# Designing a minibinder against shikimate kinase

A tryptophan stands out on the surface of a bacterial shikimate kinase, offering its broad ring to the first helix of a 72-residue minibinder. Every structure here is a prediction, and every judgment of binding is drawn from those predictions without any measurement.

Target sequence: MARGIIIFGSSGSGKTTLGKLVAKKFDFPYFDIDDYIWRKDTDKPFTVMYTHEEKINRLMTDISKGTHFVMAGSMDSFNPPFVPLFDLAIHITASIDTRISRINKREYEVYGERIMKGGDMYEEHCRFLDNSARYDTDGSPCMRTHVQWANSLPCKVLQLNGDEDLNKNAEIIVHEYLKQDSL

Starting binder: QSAAAFSFGGLSESMYRAVLRRVQEVLKEKGLSDSALVDELMAEIDQLAAEGLDEQEDIDEAIDDFVERKLQ

In silico complex, binder last:
Amino acid sequence: MARGIIIFGSSGSGKTTLGKLVAKKFDFPYFDIDDYIWRKDTDKPFTVMYTHEEKINRLMTDISKGTHFVMAGSMDSFNPPFVPLFDLAIHITASIDTRISRINKREYEVYGERIMKGGDMYEEHCRFLDNSARYDTDGSPCMRTHVQWANSLPCKVLQLNGDEDLNKNAEIIVHEYLKQDSL
Amino acid sequence: QSAAAFSFGGLSESMYRAVLRRVQEVLKEKGLSDSALVDELMAEIDQLAAEGLDEQEDIDEAIDDFVERKLQ
């Protein structure tokens, strides 16, 4: 049974970059959780979801090809079969300014002028940014609900700050995982 | 159901974006694109996600049920 690390947290916190670096340091396969939620054979990304059972079966099959994993993202309601497999969980956040800056850059790279004033996605983008800015209060997702999920986990959870140096954060994770003698 | 498949208190980041886009598209098509109606429907879906909703058909059903209630 494969075992490993999950990295979750706020939009724009650097989950993917940190997860890939940690995976590289351990030579563990890396899994982007959104790749198991959203079908890629559609005109637009994030349009057609896999079913609940497809999400579980596809991810479980792929992680079972190895002995360890690093995965990053949010596992909405399909998470329970995976929770026993986590040796370590990382809850990463970042300052509002960092998160909003990173989100705007990413969204512009995907949608371009459509998210700018006068574009057909401007209102959608503004609502998405507003919700993301409220992570620390009443957004969805938010700090409170992520902490609540973290407290339900049987494994150790580290709280990390995505404003900090990427290599420093990666070394904290590596040190903790090796300390657990999970290799 | 031995343990609640407890959500993380609502929509994930990618689900929020996708649901918002779909909500705005459907409500605009139905003549219900008022900002307050978008807010109301997003809050309803967020609560359903907190209760475990994570499938496309269930999201689409929630949207359709909302539209039906507002047009009657």

Each variant is made from the running best, initially the starting binder, and compared with it. Replacements and numbered positions belong to the binder. Names such as W38 belong to the target unless marked as the binder's.

## The first helix and its flanking loops

What happens with E to D at position 13, R to M at 21, V to A at 38 and D to W at 54? The glutamate contacts S11, F128 and K15, the arginine pairs with E124, and the valine rests on R127. The aspartate bonds to H52, K55 and S77.

Result: The variant underperforms in silico and is dropped. The shorter acid loses F128, methionine only grazes E124, and alanine leaves R127. Tryptophan keeps S77 but gives up H52 and K55. These losses may add up, though none can be singled out.

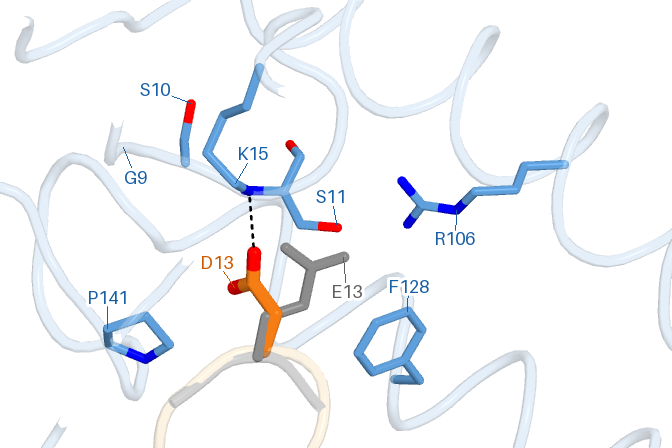
E to D at position 13 near S11, K15 and F128, with the old side chain gray, the new one orange and target residues blue. Dashes in these pictures mark polar contacts in a single prediction; some don't hold up in repeat predictions, and the text doesn't count them.

What about F to Y at position 8, A to E at 18, D to E at 46 and E to A at 55? In that order, the originals touch M75, D76 and W149; W38 and F46; S140; and T51 and H52.

Result: In silico, this set ties with the running best, which stays. Tyrosine keeps only W149, the glutamate at 18 lies on W38 and T47, and the one at 46 touches S140 without a hydrogen bond. Alanine barely reaches H52. The lost contacts seem dispensable in this combination.

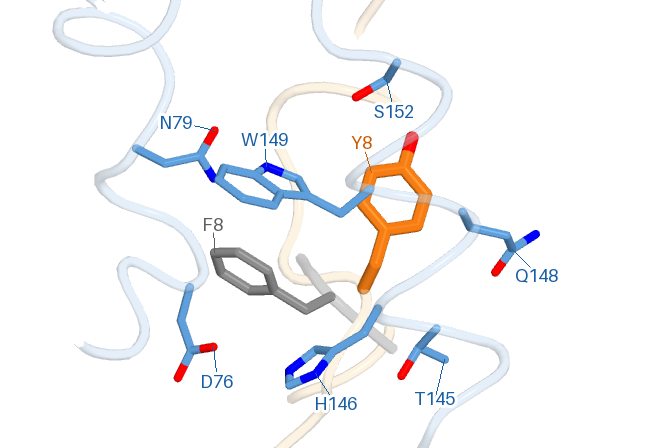
F to Y at position 8, beside N79, T145 and W149.

How does the binder take F to K at position 6, Y to H at 16, R to M at 17 and E to D at 55? Phenylalanine brushes N79, tyrosine lies on F128 and N131, arginine forms a salt bridge with E107, and glutamate touches T51 and H52.

Result: It performs about the same in silico, and nothing is kept. The binder shifts: lysine grazes S152, histidine bonds to S140, methionine covers R127, F128 and N131, and aspartate touches T51. New backbone bonds from position 7 to N79 and W149 may offset the lost salt bridge.

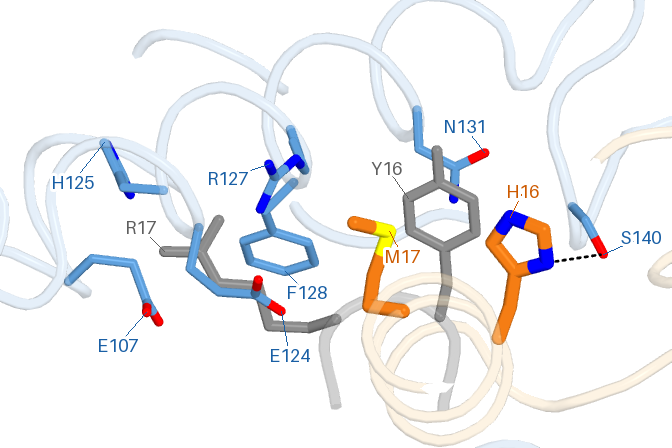
R to M at position 17 and Y to H at 16, near E107, F128, N131 and S140.

## The loop leading into the third helix

Does E to L at position 55 matter on its own? The glutamate rests against T51 and H52 and bonds to the H52 backbone.

Result: The variant draws level in silico and is set aside. Leucine still leans on H52, suggesting that neither the charge nor the hydrogen bond is essential.

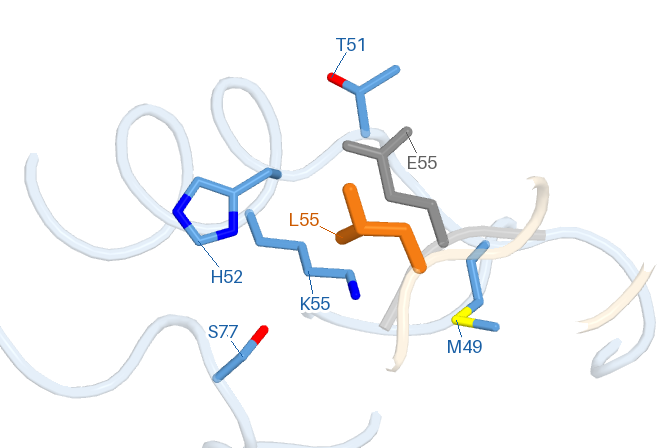
E to L at position 55, beside T51, H52 and K55.

What follows from Q to H at position 56? At the start of the third helix, this glutamine lies against M49 and bonds to its backbone.

Result: No clear change appears in silico, so glutamine stays. Histidine loses the bond but still covers M49, which may be enough.

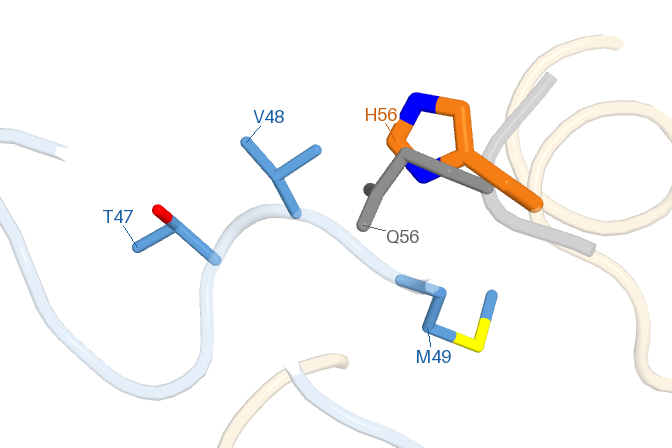
Q to H at position 56, next to T47, V48 and M49.

What comes of F to A at position 8, L to M at 11, K to E at 30 and E to D at 55? Phenylalanine touches M75, D76 and W149, and the leucine backbone bonds to S140. Lysine has no lasting target contact, while glutamate meets T51 and H52.

Result: The running best is matched in silico and remains. Alanine keeps the ring's partners and adds N79 and a backbone bond to D76. The other new residues touch little or nothing. A closer backbone approach may compensate for the missing ring.

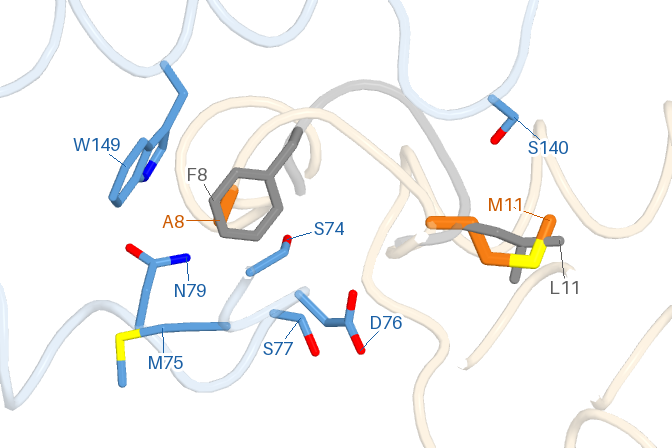
F to A at position 8 and L to M at 11, near D76, N79, S140 and W149.

What does D to E at position 54 do? This loop aspartate bonds to H52, K55 and S77 but sits near the like-charged D76.

Result: The two acids fare alike in silico, and aspartate is retained. Glutamate holds S77 and remains near D76. The binder's E55 takes over the bonds to H52 and K55, which may cushion the change.

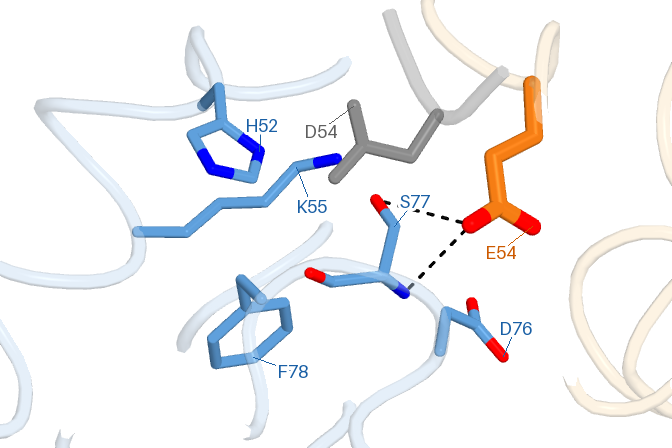
D to E at position 54, among H52, K55, D76 and S77.

And D to Y at position 54? This removes the acid that pairs with K55 and lies near D76.

Result: Tyrosine neither outperforms nor underperforms in silico and is not kept. Its ring rests on D76 and S77, while the binder's E55 bonds to H52, K55 and S77. The neighboring acid again appears to stand in.

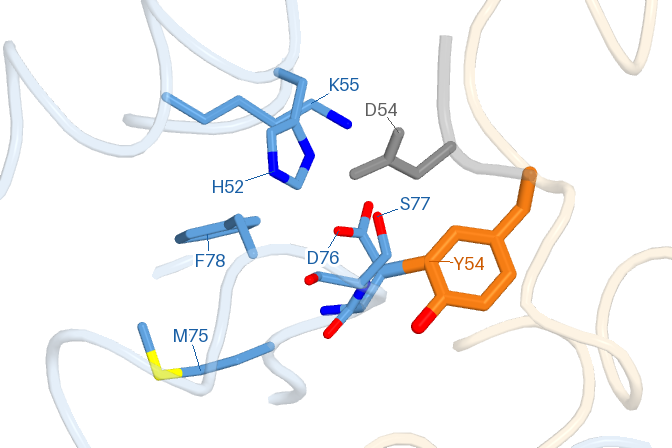
D to Y at position 54, facing K55, D76 and S77.

## The N-terminal loop and the helix faces

What is the effect of G to Y at position 9? This loop glycine only skims S140 and T145.

Result: Performance in silico is essentially unchanged, and glycine stays. Tyrosine reaches S74, M75, H146 and W149, so added contact need not improve predicted binding.

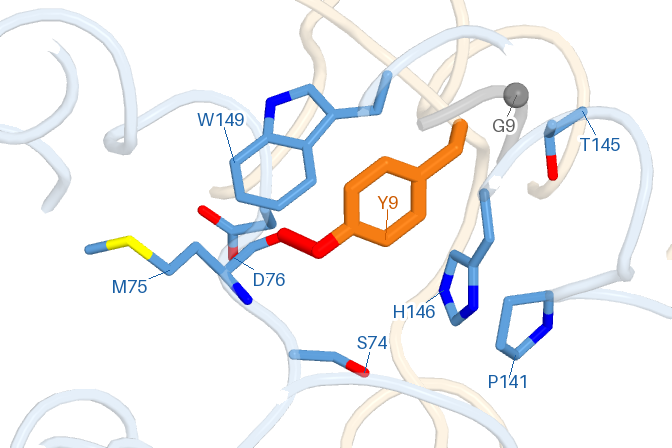
G to Y at position 9, near S74, M75, H146 and W149.

What about S to K at position 14, A to M at 18, S to D at 35 and G to T at 52? The first serine bonds to D34 and W38, and alanine sits against W38 and F46. The second serine bonds to R127, and the glycine backbone to S77.

Result: This variant underperforms by a wide margin in silico and is discarded, despite new salt bridges from lysine to D34 and aspartate to R127. Methionine touches W38 and T47, and threonine loses the target. Long side chains may crowd W38, or the loop may need glycine's flexibility, but these effects cannot be separated.

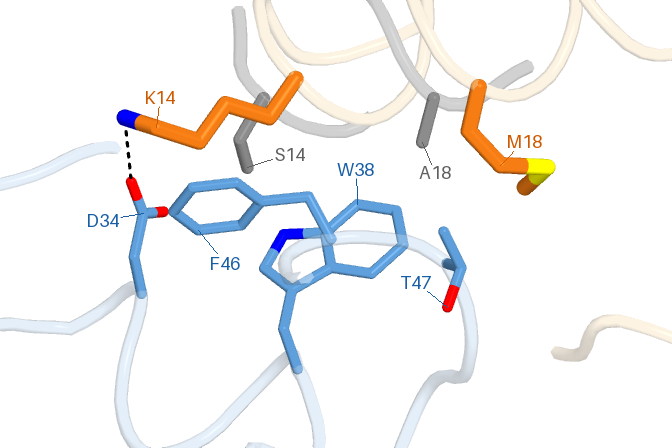
S to K at position 14 and A to M at 18, against D34, W38, F46 and T47.

How does Y to S at position 16 fare? The ring extends from the first helix onto F128 and N131.

Result: Serine holds even in silico and is not adopted. It bonds to N131 and the S140 backbone, so polar contacts can apparently substitute for ring packing.

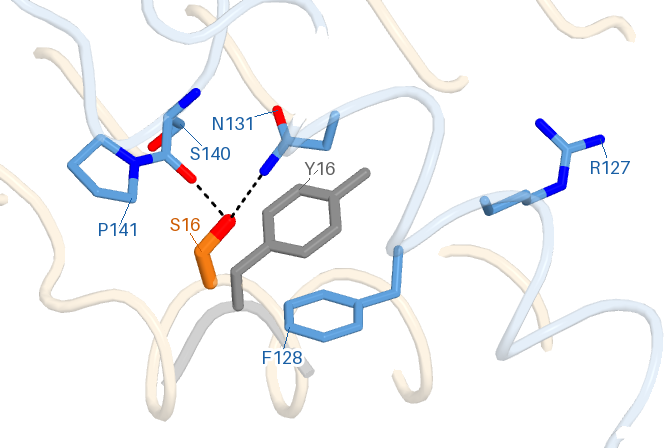
Y to S at position 16, near F128, N131 and S140.

What changes with S to A at position 12? Just before the first helix, the serine lightly touches S74 and P141.

Result: Little changes in silico, and serine remains. Alanine is similarly peripheral, suggesting that the hydroxyl contributes little.

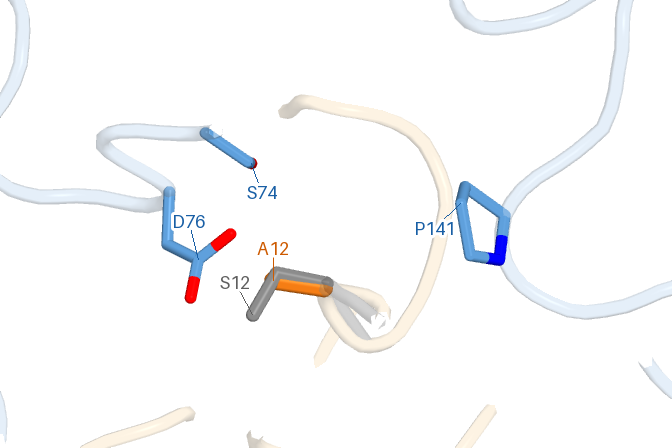
S to A at position 12, near S74, D76 and P141.

What does Y to R at position 16 bring? A flexible, positive side chain replaces the ring on F128 and N131.

Result: The variant is on a par in silico, so tyrosine stays. Arginine touches only N131, another sign that this position tolerates varied chemistry.

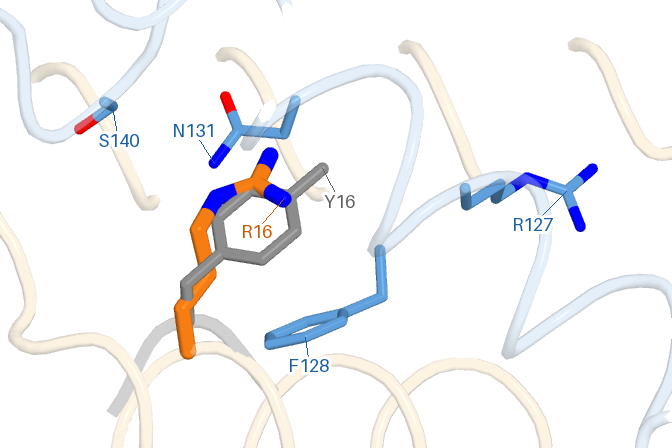
Y to R at position 16, beside R127, F128 and N131.

## The patches around N79, E124 and S11

What happens with F to N at position 6? In the N-terminal loop, this ring makes only glancing contact with N79.

Result: Asparagine outperforms phenylalanine in silico, and this variant becomes the running best. It lightly touches D76, S77 and N79, and a small polar group plausibly suits that polar patch. The binder's E55 also gains bonds to H52 and K55, but it does so in several tied variants too, so the contacts do not fully explain the gain.

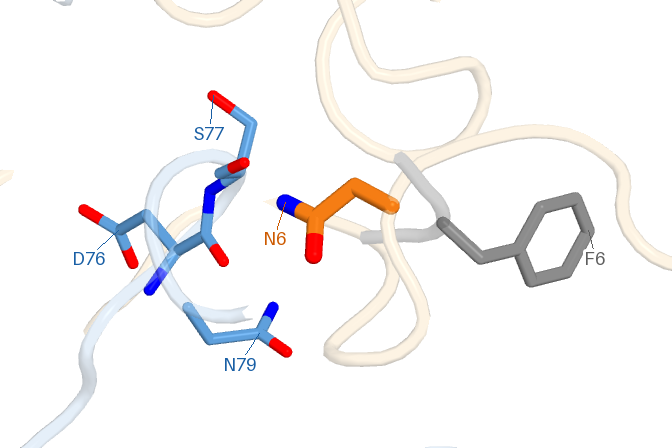
F to N at position 6, near D76, S77 and N79.

Does R to H at position 21 make a difference? In the new running best, this first-helix arginine bonds to Y111 and forms a salt bridge with E124.

Result: The comparison is even in silico, leaving the running best unchanged. Histidine touches and hydrogen-bonds to E124, which seems to serve as well as the salt bridge.

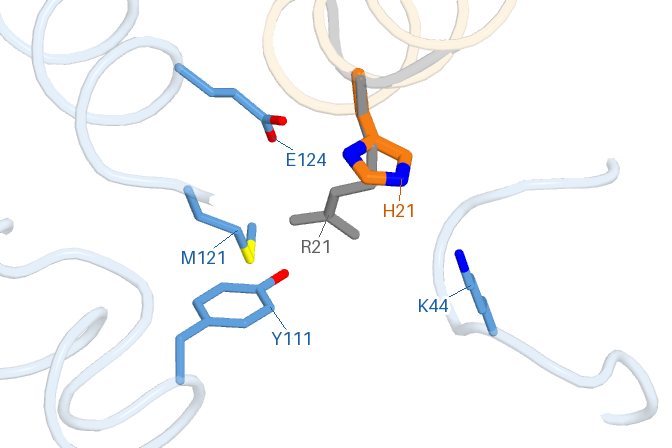
R to H at position 21, beside Y111, M121 and E124.

What comes of N to S at position 6, F to Q at 8, E to S at 13 and R to H at 21? Asparagine skims D76, S77 and N79, and phenylalanine lies on S74, D76 and W149. Glutamate touches S11 and F128 and pairs with K15 and R106, while arginine engages Y111 and E124.

Result: Together they outperform the running best in silico, and all four are carried forward. The backbone at 6 bonds to N79. Glutamine keeps W149, bonds to S74 and reaches T145 through its backbone. The serine at 13 barely meets the target, and histidine bonds to E124. A better-anchored loop is a plausible reason, though no single replacement can be credited.

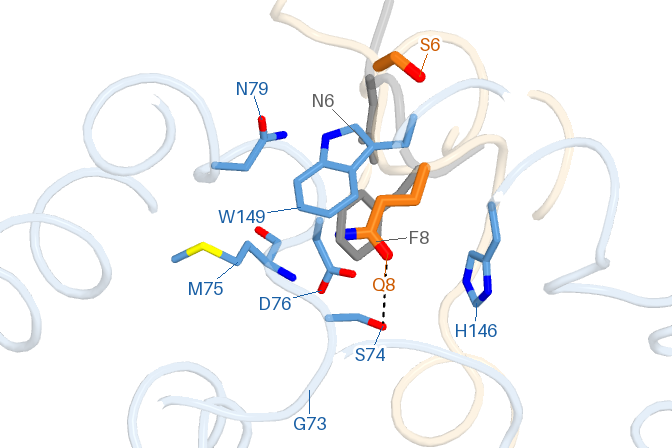
F to Q at position 8 and N to S at 6, near S74, N79 and W149.

What about S to W at position 13? At the start of the first helix, serine only brushes S11, F128 and P141.

Result: Tryptophan underperforms in silico, so serine stays. The ring bonds to S11 and lies against F128 and S132, but the binder's Q8 loses its backbone bond to T145 and gains bonds to M75 and D76. The added bulk may push the neighboring loop into a less favorable fit.

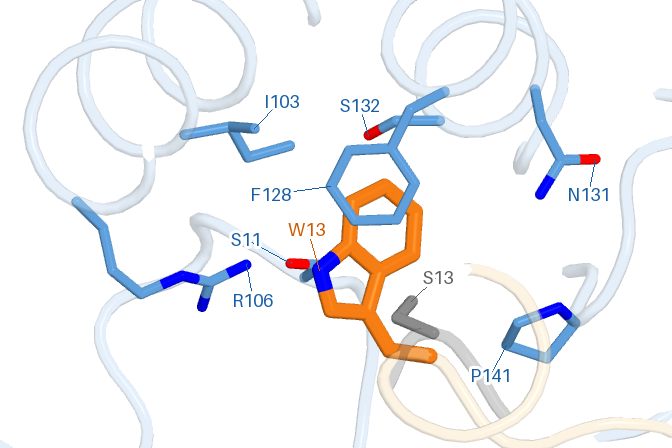
S to W at position 13, among S11, F128 and S132.

How do Q to L at position 8, S to M at 12, S to K at 13 and E to Y at 55 fare? Glutamine holds S74, T145 and W149, both serines touch the target lightly, and glutamate bonds to H52, K55 and S77.

Result: In silico the variant underperforms heavily and is dropped. The binder shifts, and positions 8, 12 and 13 lose any stable contact, while tyrosine keeps only H52. Losing the loop's anchor and enlarging two small residues may dislodge this end, though individual effects are unresolved.

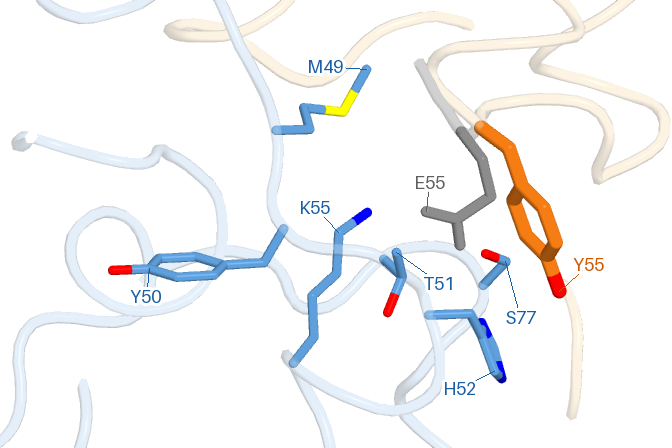
E to Y at position 55, beside H52, K55 and S77.

## The whole interface

The overall best carries F to S at position 6, F to Q at 8, E to S at 13 and R to H at 21. It outperforms the starting binder in silico, with a confidently predicted interface.

Final binder: QSAAASSQGGLSSSMYRAVLHRVQEVLKEKGLSDSALVDELMAEIDQLAAEGLDEQEDIDEAIDDFVERKLQ

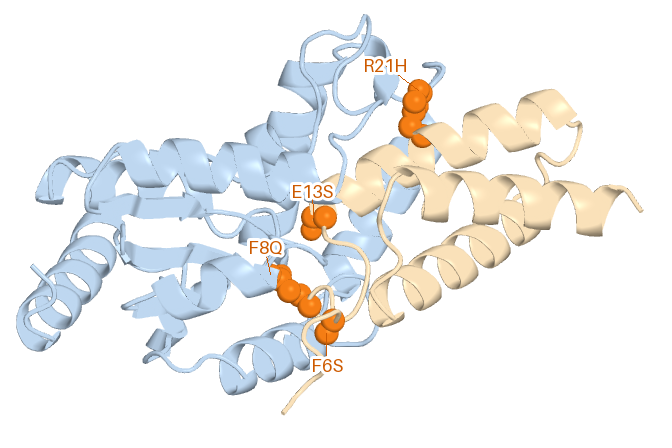
The final complex, with the target pale blue, the binder pale orange and side chains that differ from the start as orange spheres.

The predictions favor a first helix with small residues at 14 and 18, facing D34 and W38, and methionine at 15 against W38 and M49. Arginine at 17 pairs with E107 and E124, leucine at 20 covers R127 and F128, and a hydrogen-bond donor at 21 meets E124. On the second helix, valine at 38 and aspartate at 39 hold R127. Several of these roles rest on modelled contacts alone.

In the N-terminal loop, the predictions favor a small polar residue at 6 near N79, accompanied in the best design by glutamine at 8 between S74 and W149. Positions 16 and 54 to 56 accept varied side chains when changed singly. Avoid tryptophan at 13, and be wary of enlarging several small interface residues at once: extra packing or new salt bridges do not reliably improve predicted binding.